Substitutions in a minibinder against an adenylate/guanylate cyclase domain-containing protein

The target is an adenylate/guanylate cyclase domain-containing protein from a Chloroflexota bacterium.

Target sequence: MNHLPSGTVTFLFTDIEGSTPLWEREPEKMTVALERHHALLRAAIESNGGQVYKIIGDAFQAAFAAPAQAIEAAVIAQRGLTSELWPTSTPVCVRMGLHIGQAEARGDDYATTHTLNRVARIMSAGYGGQILISVEVADLVRSYLPAGVTFRDMGEHRMKLDFIHLVDKNERAE

Starting binder sequence: MTEEEYRRRGREFVVKHLLERAEDEGLEVTDEDRELLRLGIAAPSNEEWSAKIRAYKEAMQAKRNQ

In silico complex, binder last:
């Protein structure tokens, strides 16, 4: 039984922007798209020391011991999502939020606290393809960002990651 | 497409990313390092996937420290 970290935890929350219309118009194709989405996110998160502890529909919640791990996972996942050939009429675009704070694991979940509410709000402020992070995460990872990744102040104690997509290394994705 | 095929595709993308990072940093990727990545892609569990990639990353970090 894997147990979730407690204490200082970094959370990654994700969901598919605009998924409801896709489910309504293209349910069979969306089912296939969701399988591809889930496999990619798990590969990215779990190769970076993260644990996916909750999936609600298309929304992922994952926990990491260190914020740099979560940044790497989020960037890899976004690059993979951009590279995927989606069966749906429009591409699957995922918004992501990262925040670090105190959290208490309870079995296979976390108690609803200020930390979890804040990561949810950070994710919800983004658009598909974006990774938003709290200033707390940004301050901890400023010296450890991967090459080609920077961040930009969005106000309200949030930052946006700018990164290069792997589908075309010479093309700026954002 | 099967669940295993979706899983393999996602892992292959992560491995592609890791190999490109090593090239950009000028790190040598040995046959032993590549075998860790191959075993990770084929791993029967997510735990083994995580362990193989962790071992690869430790090997790369050791090269950075040289």
């Amino acid at each position: 039984m894997n147990h979730l970290p407690s204490g200082t935890v970094t959370f990654l929350f994700t969901d598919i922007e605009g998924s409801t219309p896709l489910w309504e118009r293209e349910p069979e194709k969306m089912t296939v798209a969701l399988e591809r989405h889930h496999a990619l996110l798990r590969a990215a998160i779990e190769s970076n020391g993260g644990q996916v502890y909750k999936i609600i529909g298309d929304a992922f919640q994952a926990a990491f011991a260190a914020p740099a791990q979560a940044i790497e996972a989020a960037v890899i996942a976004q690059r993979g999502l951009t590279s995927e050939l989606w069966p749906t009429s429009t591409p699957v675009c995922v918004r992501m939020g990262l925040h670090i704070g105190q959290a208490e694991a309870r079995g296979d979940d976390y108690a609803t606290t200020h930390t979890l509410n804040r990561v949810a709000r950070i994710m919800s402020a983004g658009y598909g393809g974006q990774i938003l992070i709290s200033v707390e995460v940004a301050d901890l990872v400023r010296s450890y960002l991967p090459a080609g990744v920077t961040f930009r102040d969005m106000g309200e104690h949030r930052m946006k990651l700018d990164f290069i997509h792997l589908v075309d290394k010479n093309e700026r994705a954002e | 497409m099967t669940e295993e095929e979706y899983r393999r595709r996602g892992r292959e993308f992560v491995v592609k990313h890791l190999l490109e990072r090593a090239e950009d940093e000028g790190l040598e990727v040995t046959d032993e390092d590549r075998e860790l990545l191959r075993l990770g892609i084929a791993a029967p569990s997510n735990e083994e996937w995580s362990a193989k990639i962790r071992a690869y990353k430790e090997a790369m970090q050791a090269k950075r420290n040289q």

All structures and outcomes described here are model predictions, and none comes from an experiment.

Trial 1. The starting binder, the first incumbent, receives Y6→L, R21→E and I53→F. In helix 1, Y6 rests on target E35 and R36, and R21 forms a salt bridge with target E72; in helix 3, I53 meets target S47. By the model, the variant is far less likely to bind. It docks differently, with L6 against target E28, T31 and V32, F53 against target T20 and E24, and E21 without a steady partner. Reversing the charge opposite E72 may disfavor the original placement.

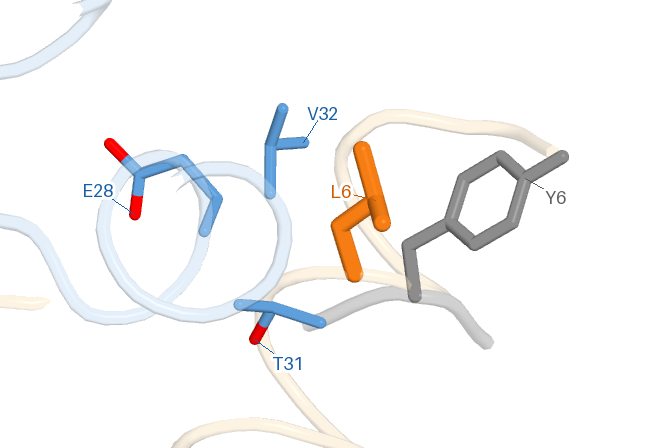
Y6→L near target E28, T31 and V32, with the old binder overlaid on the new pose (old side chain gray, new orange, target residues blue). In every panel, a dashed line is a polar contact in that particular model; the text goes by what most predictions agree on, which may be fewer bonds.

Trial 2. The substitutions are R9→K, F13→E and S50→F. R9 pairs with target E84 near R36, F13 lies against target L40, I76, R79, G80 and L166, and S50 hydrogen-bonds to the backbone of target E46. The model rates binding much less likely and finds no reliable placement. A carboxylate in the largely nonpolar site of F13 is a plausible cause.

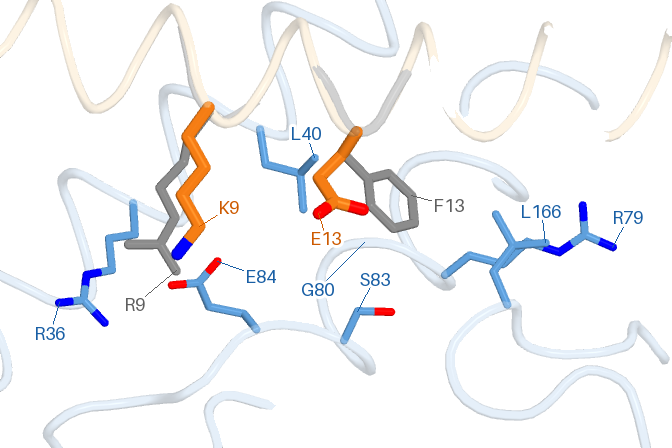
F13→E and R9→K, overlaid on the earlier pose near target R36, L40, R79 and E84.

Trial 3. Helix 1 takes Y6→D, G10→M and V14→L. Y6 contacts target E35 and R36, G10 grazes target A39, L40 and A43, and V14 sits on target A43 and A44. Binding becomes far less likely in the model, and the docking is uncertain. Larger side chains at positions 10 and 14 may hold the facing helices apart.

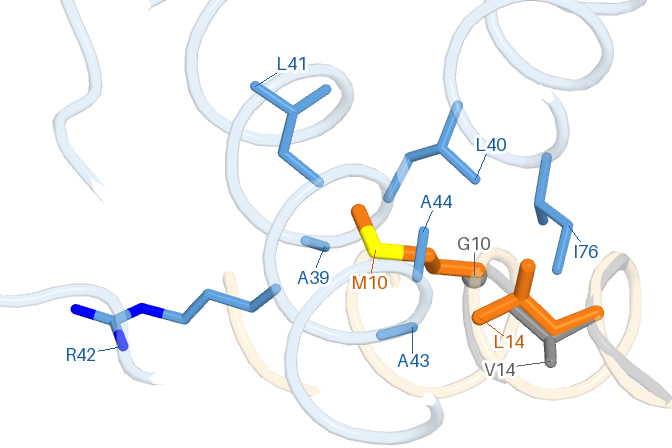
V14→L and G10→M, overlaid on the earlier pose near target A39, L40, A43 and A44.

Trial 4. Y6→N and G10→Y change the residues facing target E35, R36, A39 and L40, while K57→H replaces a helix 3 lysine that hydrogen-bonds to target N48 and the S47 backbone. This variant is predicted to be much less likely to bind. Its contacts cannot be assigned, but tyrosine may be too bulky at position 10, and histidine lacks the reach of lysine.

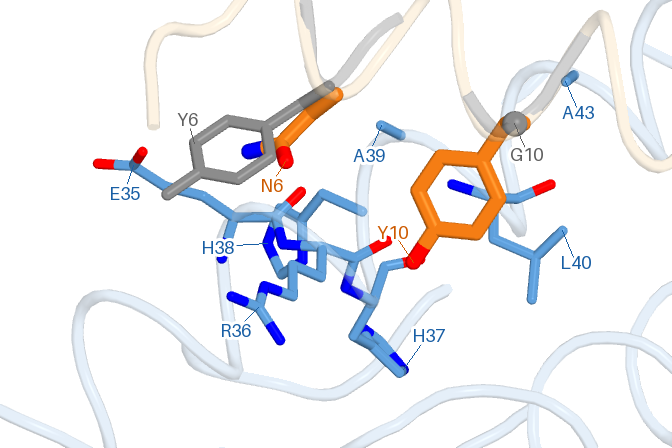
G10→Y and Y6→N, overlaid on the earlier pose near target E35, R36, A39 and L40.

Trial 5. R9→N, H17→V and S50→T are made together. H17, in helix 1, hydrogen-bonds to target E72 and touches I76, R79 and L166; binder R9 and S50 engage target E84 and E46, respectively. The model judges the result far less likely to bind and gives no dependable complex. Lost polar links to E84 and E72 could be responsible.

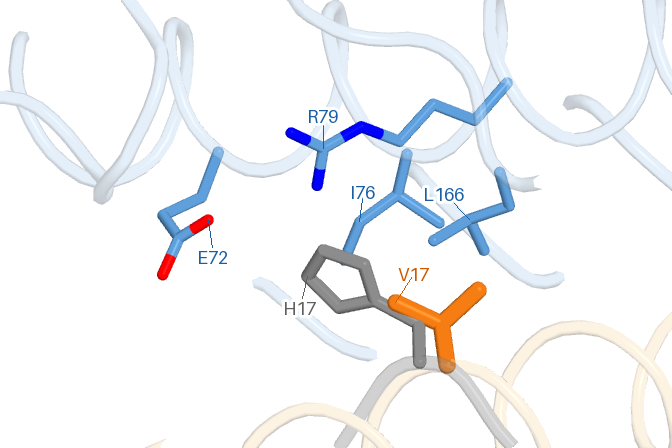
H17→V with target E72, I76, R79 and L166.

Trial 6. E20→G removes a helix 1 side chain lying against target K169, and I53→F enlarges the one on target S47. The predicted likelihood of binding falls sharply, with no settled docking. Glycine may destabilize the helix, or the ring may crowd S47; the trial cannot separate these effects.

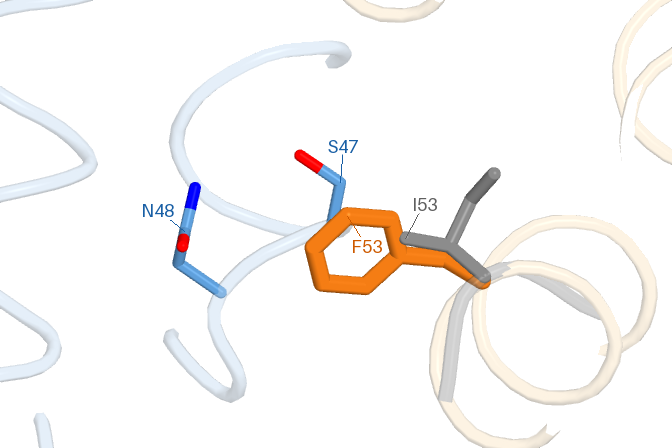
I53→F, overlaid on the earlier pose near target S47 and N48.

Trial 7. G10→A is paired with A55→R. G10 only brushes target A39, L40 and A43, and A55, in helix 3, has no steady target contact. The variant is more likely to bind, by the model, and becomes the incumbent with both substitutions. A10 nestles against target A39 and L40 while R55 finds no lasting partner; binder F13 loses its contact with target L40, and V14 with target A44. A methyl group plausibly fills a small gap and steadies helix 1, although R55 may also contribute.

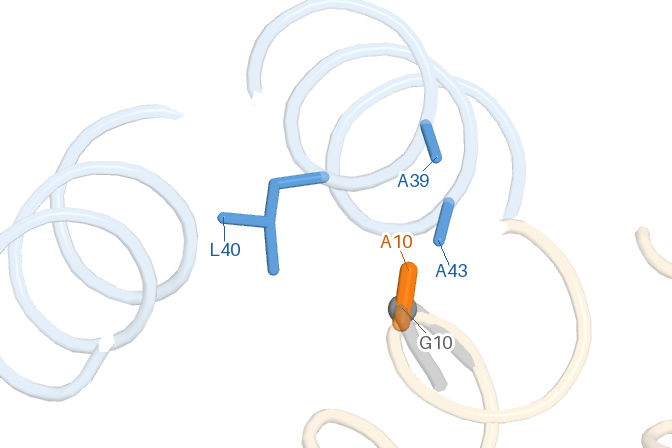
G10→A with target A39, L40 and A43.

Trial 8. The new incumbent receives R11→S and F13→Y in helix 1. R11 skims target A43, and F13 now rests on target R79 and G80. According to the model, binding is much less likely. S11 still skims A43, while Y13 contacts target L40, I76 and G80 and hydrogen-bonds to the G80 backbone. The ring leaves R79 and binder W49 leaves target E46, but these mixed changes do not clearly explain so large a drop.

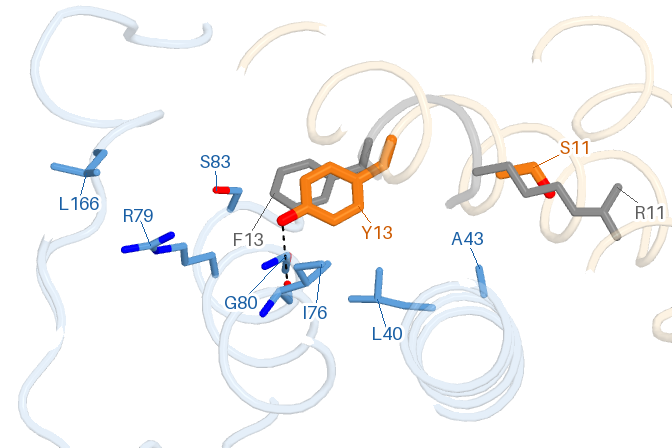
F13→Y and R11→S with target L40, A43, I76, R79 and G80.

Trial 9. The substitutions are Y6→F, V14→L and E20→L. Y6 lies on target E35 and R36, V14 meets target A43, and E20 lightly touches target L166. The model makes this design far less likely to bind than the incumbent and cannot place it reliably. Leucine may fit poorly at position 14, as suspected in trial 3, though the lost hydroxyl or charge could also matter.

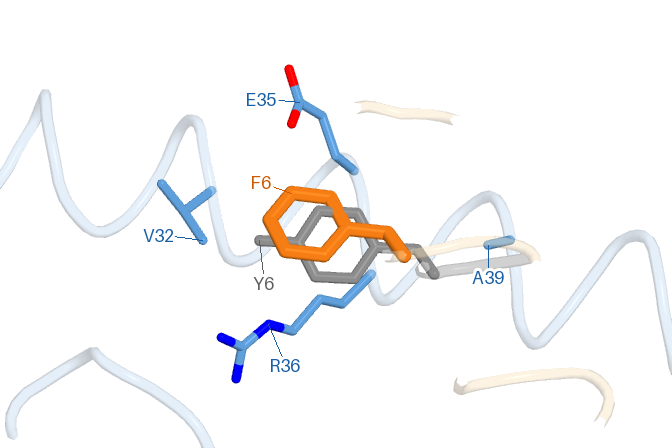
Y6→F with target V32, E35, R36 and A39.

Trial 10. A10→R, V14→N and N46→L alter both contacting helices. A10 sits against target A39 and L40, V14 against target A43, and N46, in helix 3, against target E46. Binding is computed to be much less likely, and no clear arrangement emerges. Arginine probably overfills the space that accommodates alanine, while asparagine brings polarity to a nonpolar contact.

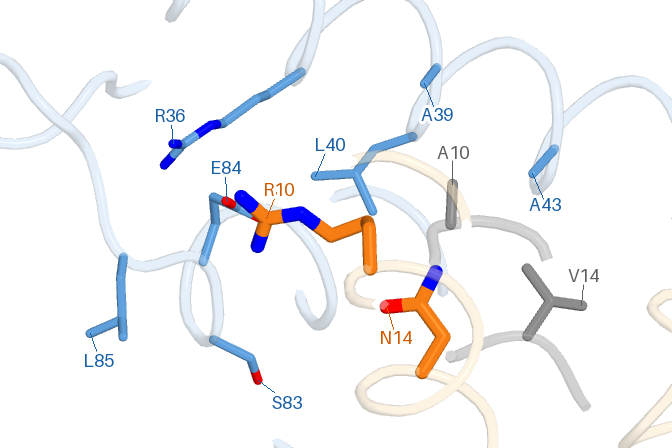
A10→R and V14→N, overlaid on the earlier pose near target A39, L40 and A43.

Trial 11. H17→E, A50 in place of serine (S50→A) and K52→L are combined. H17 contacts target I76 and L166, S50 hydrogen-bonds to the target E46 backbone, and K52, in helix 3, has no steady partner. The model finds the variant more likely to bind, and all three substitutions pass into the incumbent. E17 forms a salt bridge with target R79 and still touches L166, A50 rests on target E46, and L52 makes no regular contact. The new charge pair is an attractive explanation, but it is not tested alone.

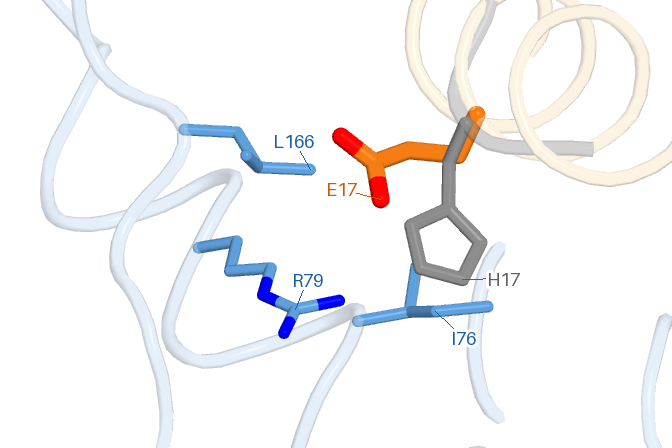
H17→E with target I76, R79 and L166.

Trial 12. R7→Q, R11→E and E47→N change peripheral positions. R7 and R11 graze target A39 and A43, respectively, and binder E47 has no steady target contact. The variant is far less likely to bind in the model, with its position unresolved. The old contacts explain little, although removing positive charge from helix 1 may worsen the electrostatic match.

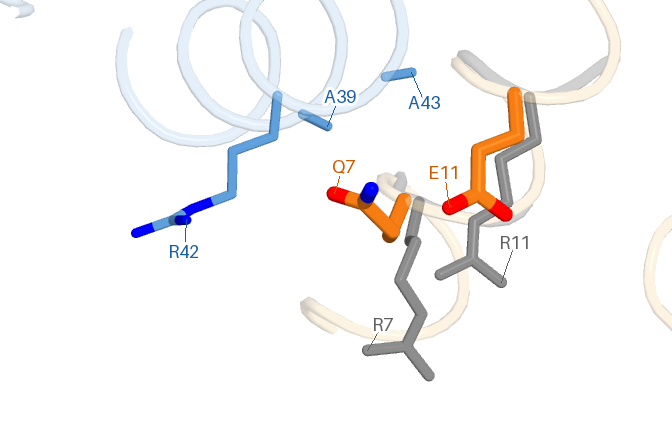
R7→Q and R11→E with target A39, R42 and A43.

Trial 13. F13→V replaces the ring on target R79 and G80, and A50→N replaces the methyl group on target E46. By the model, binding is much less likely. No trustworthy complex results; valine may be too short to cover the surface over G80, and asparagine may fit less easily beside E46.

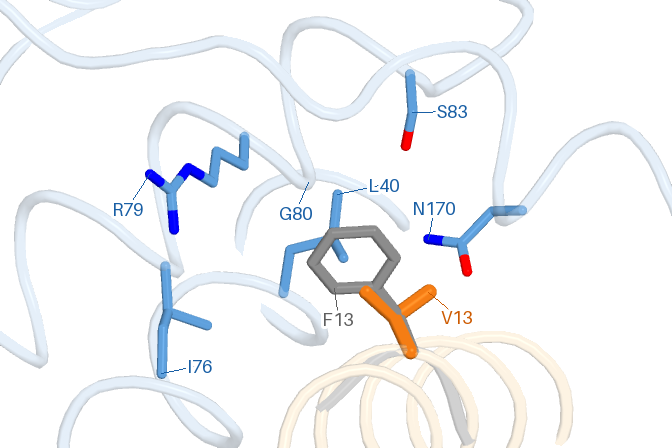
F13→V, overlaid on the earlier pose near target I76, R79 and G80.

Trial 14. The incumbent takes A10→W, R21→G and I53→S. A10 contacts target A39 and L40, R21 pairs with target E72 near the like-charged R79, and I53 touches target S47. The modelled chance of binding drops steeply, and the docking is undefined. Tryptophan probably cannot fit at position 10, while the other substitutions remove a salt bridge and nonpolar surface.

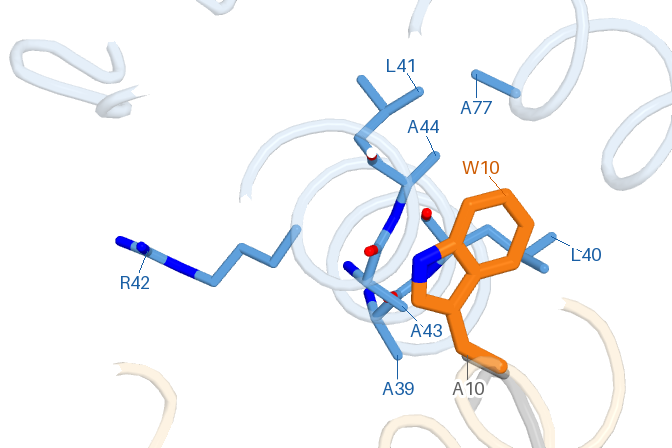
A10→W, overlaid on the earlier pose near target A39, L40 and A43.

Trial 15. Y6→R, F13→V and N46→P are introduced. Y6 meets target E35 and R36, F13 meets target R79 and G80, and N46 meets target E46. This design is predicted to be far less likely to bind, and it lacks a reliable placement. Losing both aromatic rings plausibly deprives helix 1 of much of its packing; the effect of proline is unknown.

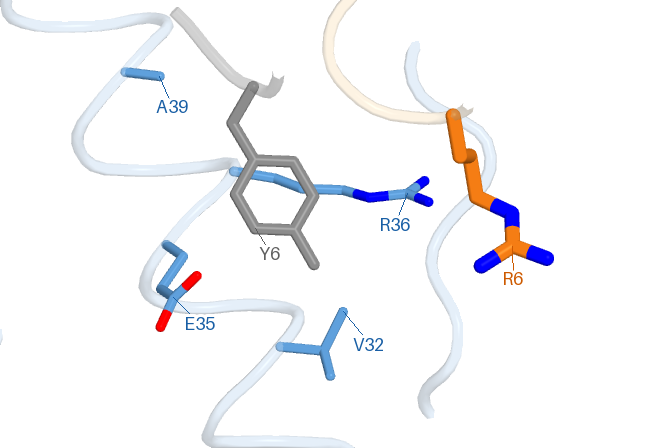
Y6→R, overlaid on the earlier pose near target V32, E35 and R36.

Trial 16. The substitutions are M1→V, E17→R and K57→E. The terminal M1 brushes target R36, E17 pairs with target R79, and K57 hydrogen-bonds to target N48 and the S47 backbone. The model considers binding much less likely and settles on no arrangement. R17 would be expected to repel R79, and glutamate cannot replace lysine as a hydrogen-bond donor.

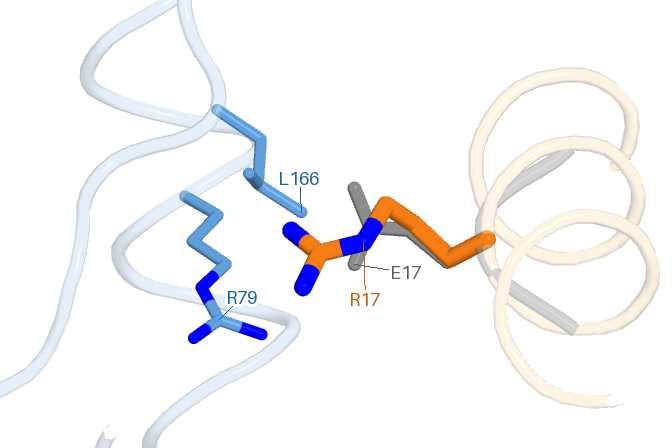
E17→R, overlaid on the earlier pose near target R79 and L166.

Trial 17. Y6→R is paired with A50→E, changing the ring on target E35 and R36 and the alanine on target E46. Relative to the incumbent, the variant is far less likely to bind, by the model. Its contacts are uncertain, but each substitution could bring like charges together: binder R6 with target R36, and binder E50 with target E46.

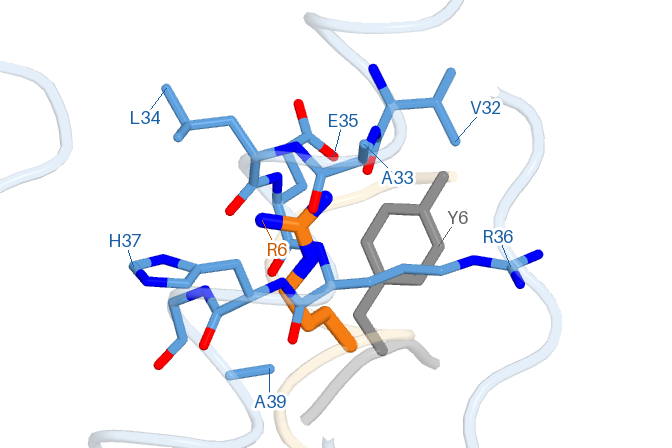
Y6→R, overlaid on the earlier pose near target E35, R36 and A39.

Trial 18. Helix 1 receives R11→L and K16→Q. R11 makes only glancing contact with target A43, and K16 has no steady partner. Binding is much less likely in the prediction, which offers no credible docking. The contacts do not account for this; as in trial 12, lost positive charge may play a part.

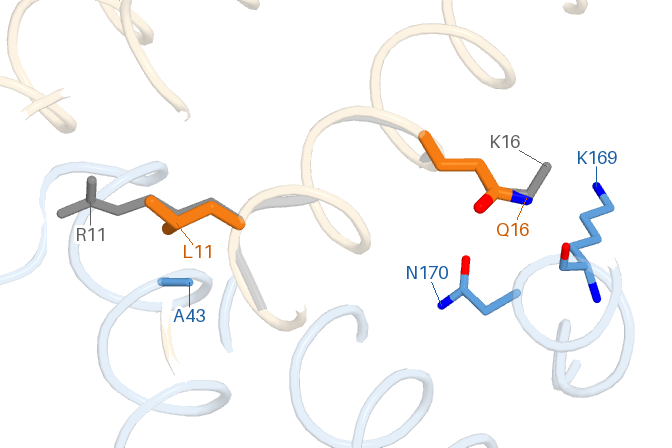
K16→Q and R11→L, overlaid on the earlier pose near target A43, K169 and N170.

Trial 19. F13→Q, N46→D and W49→N are made together. F13 lies on target R79 and G80, and N46 on target E46; W49, in helix 3, covers target A43 and S47 and hydrogen-bonds to the A43 backbone. The model rates the variant far less likely to bind and leaves its placement unclear. Small amides probably cannot replace the aromatic surfaces, and binder D46 may repel target E46.

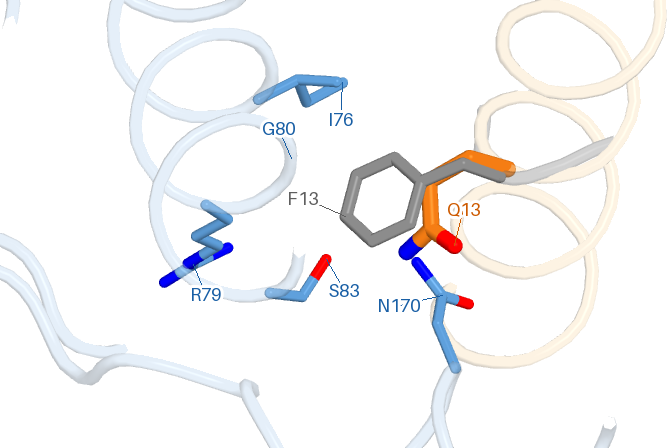
F13→Q, overlaid on the earlier pose near target I76, R79 and G80.

The best design is the incumbent from trial 11, carrying G10→A, H17→E, S50→A, K52→L and A55→R. By the model, it is far more likely to bind than the starting binder, and its interface is predicted with confidence.

Final binder sequence: MTEEEYRRRAREFVVKELLERAEDEGLEVTDEDRELLRLGIAAPSNEEWAALIRRYKEAMQAKRNQ

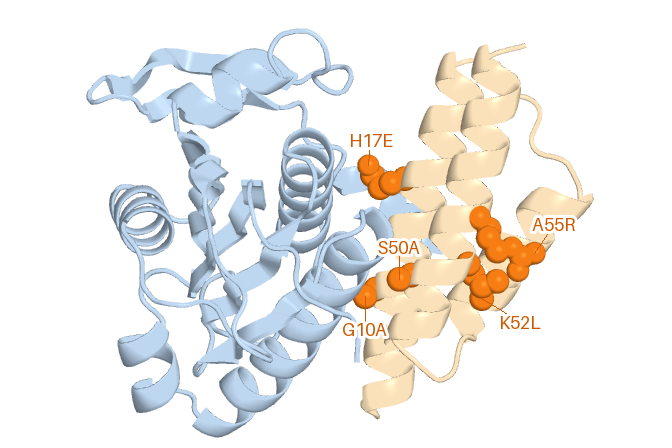
The final complex, with the target pale blue, the binder pale orange and side chains that differ from the start as orange spheres.

Because every trial combines substitutions, preferences at single positions are inferences. On binder helix 1, the predictions favor alanine at position 10 against target A39 and L40, and a compact valine at 14 against target A43. They also favor aromatic packing, with tyrosine at 6 on target E35 and R36 and phenylalanine at 13 on target R79 and G80. Complementary charges complete this face: an acid at 17 for target R79, and arginine at 21 for target E72.

On helix 3, the predictions favor tryptophan at 49 over target A43 and S47, and small neutral residues, asparagine at 46 and alanine at 50, beside target E46. Isoleucine at 53 rests on target S47, and lysine at 57 supplies hydrogen bonds to target S47 and N48. The predictions disfavor designs that add bulk at 10 or 14, replace the aromatic residues, or set like charges opposite target R36, E46, E72 or R79. They also favor keeping binder R11, although its slight contact does not show why.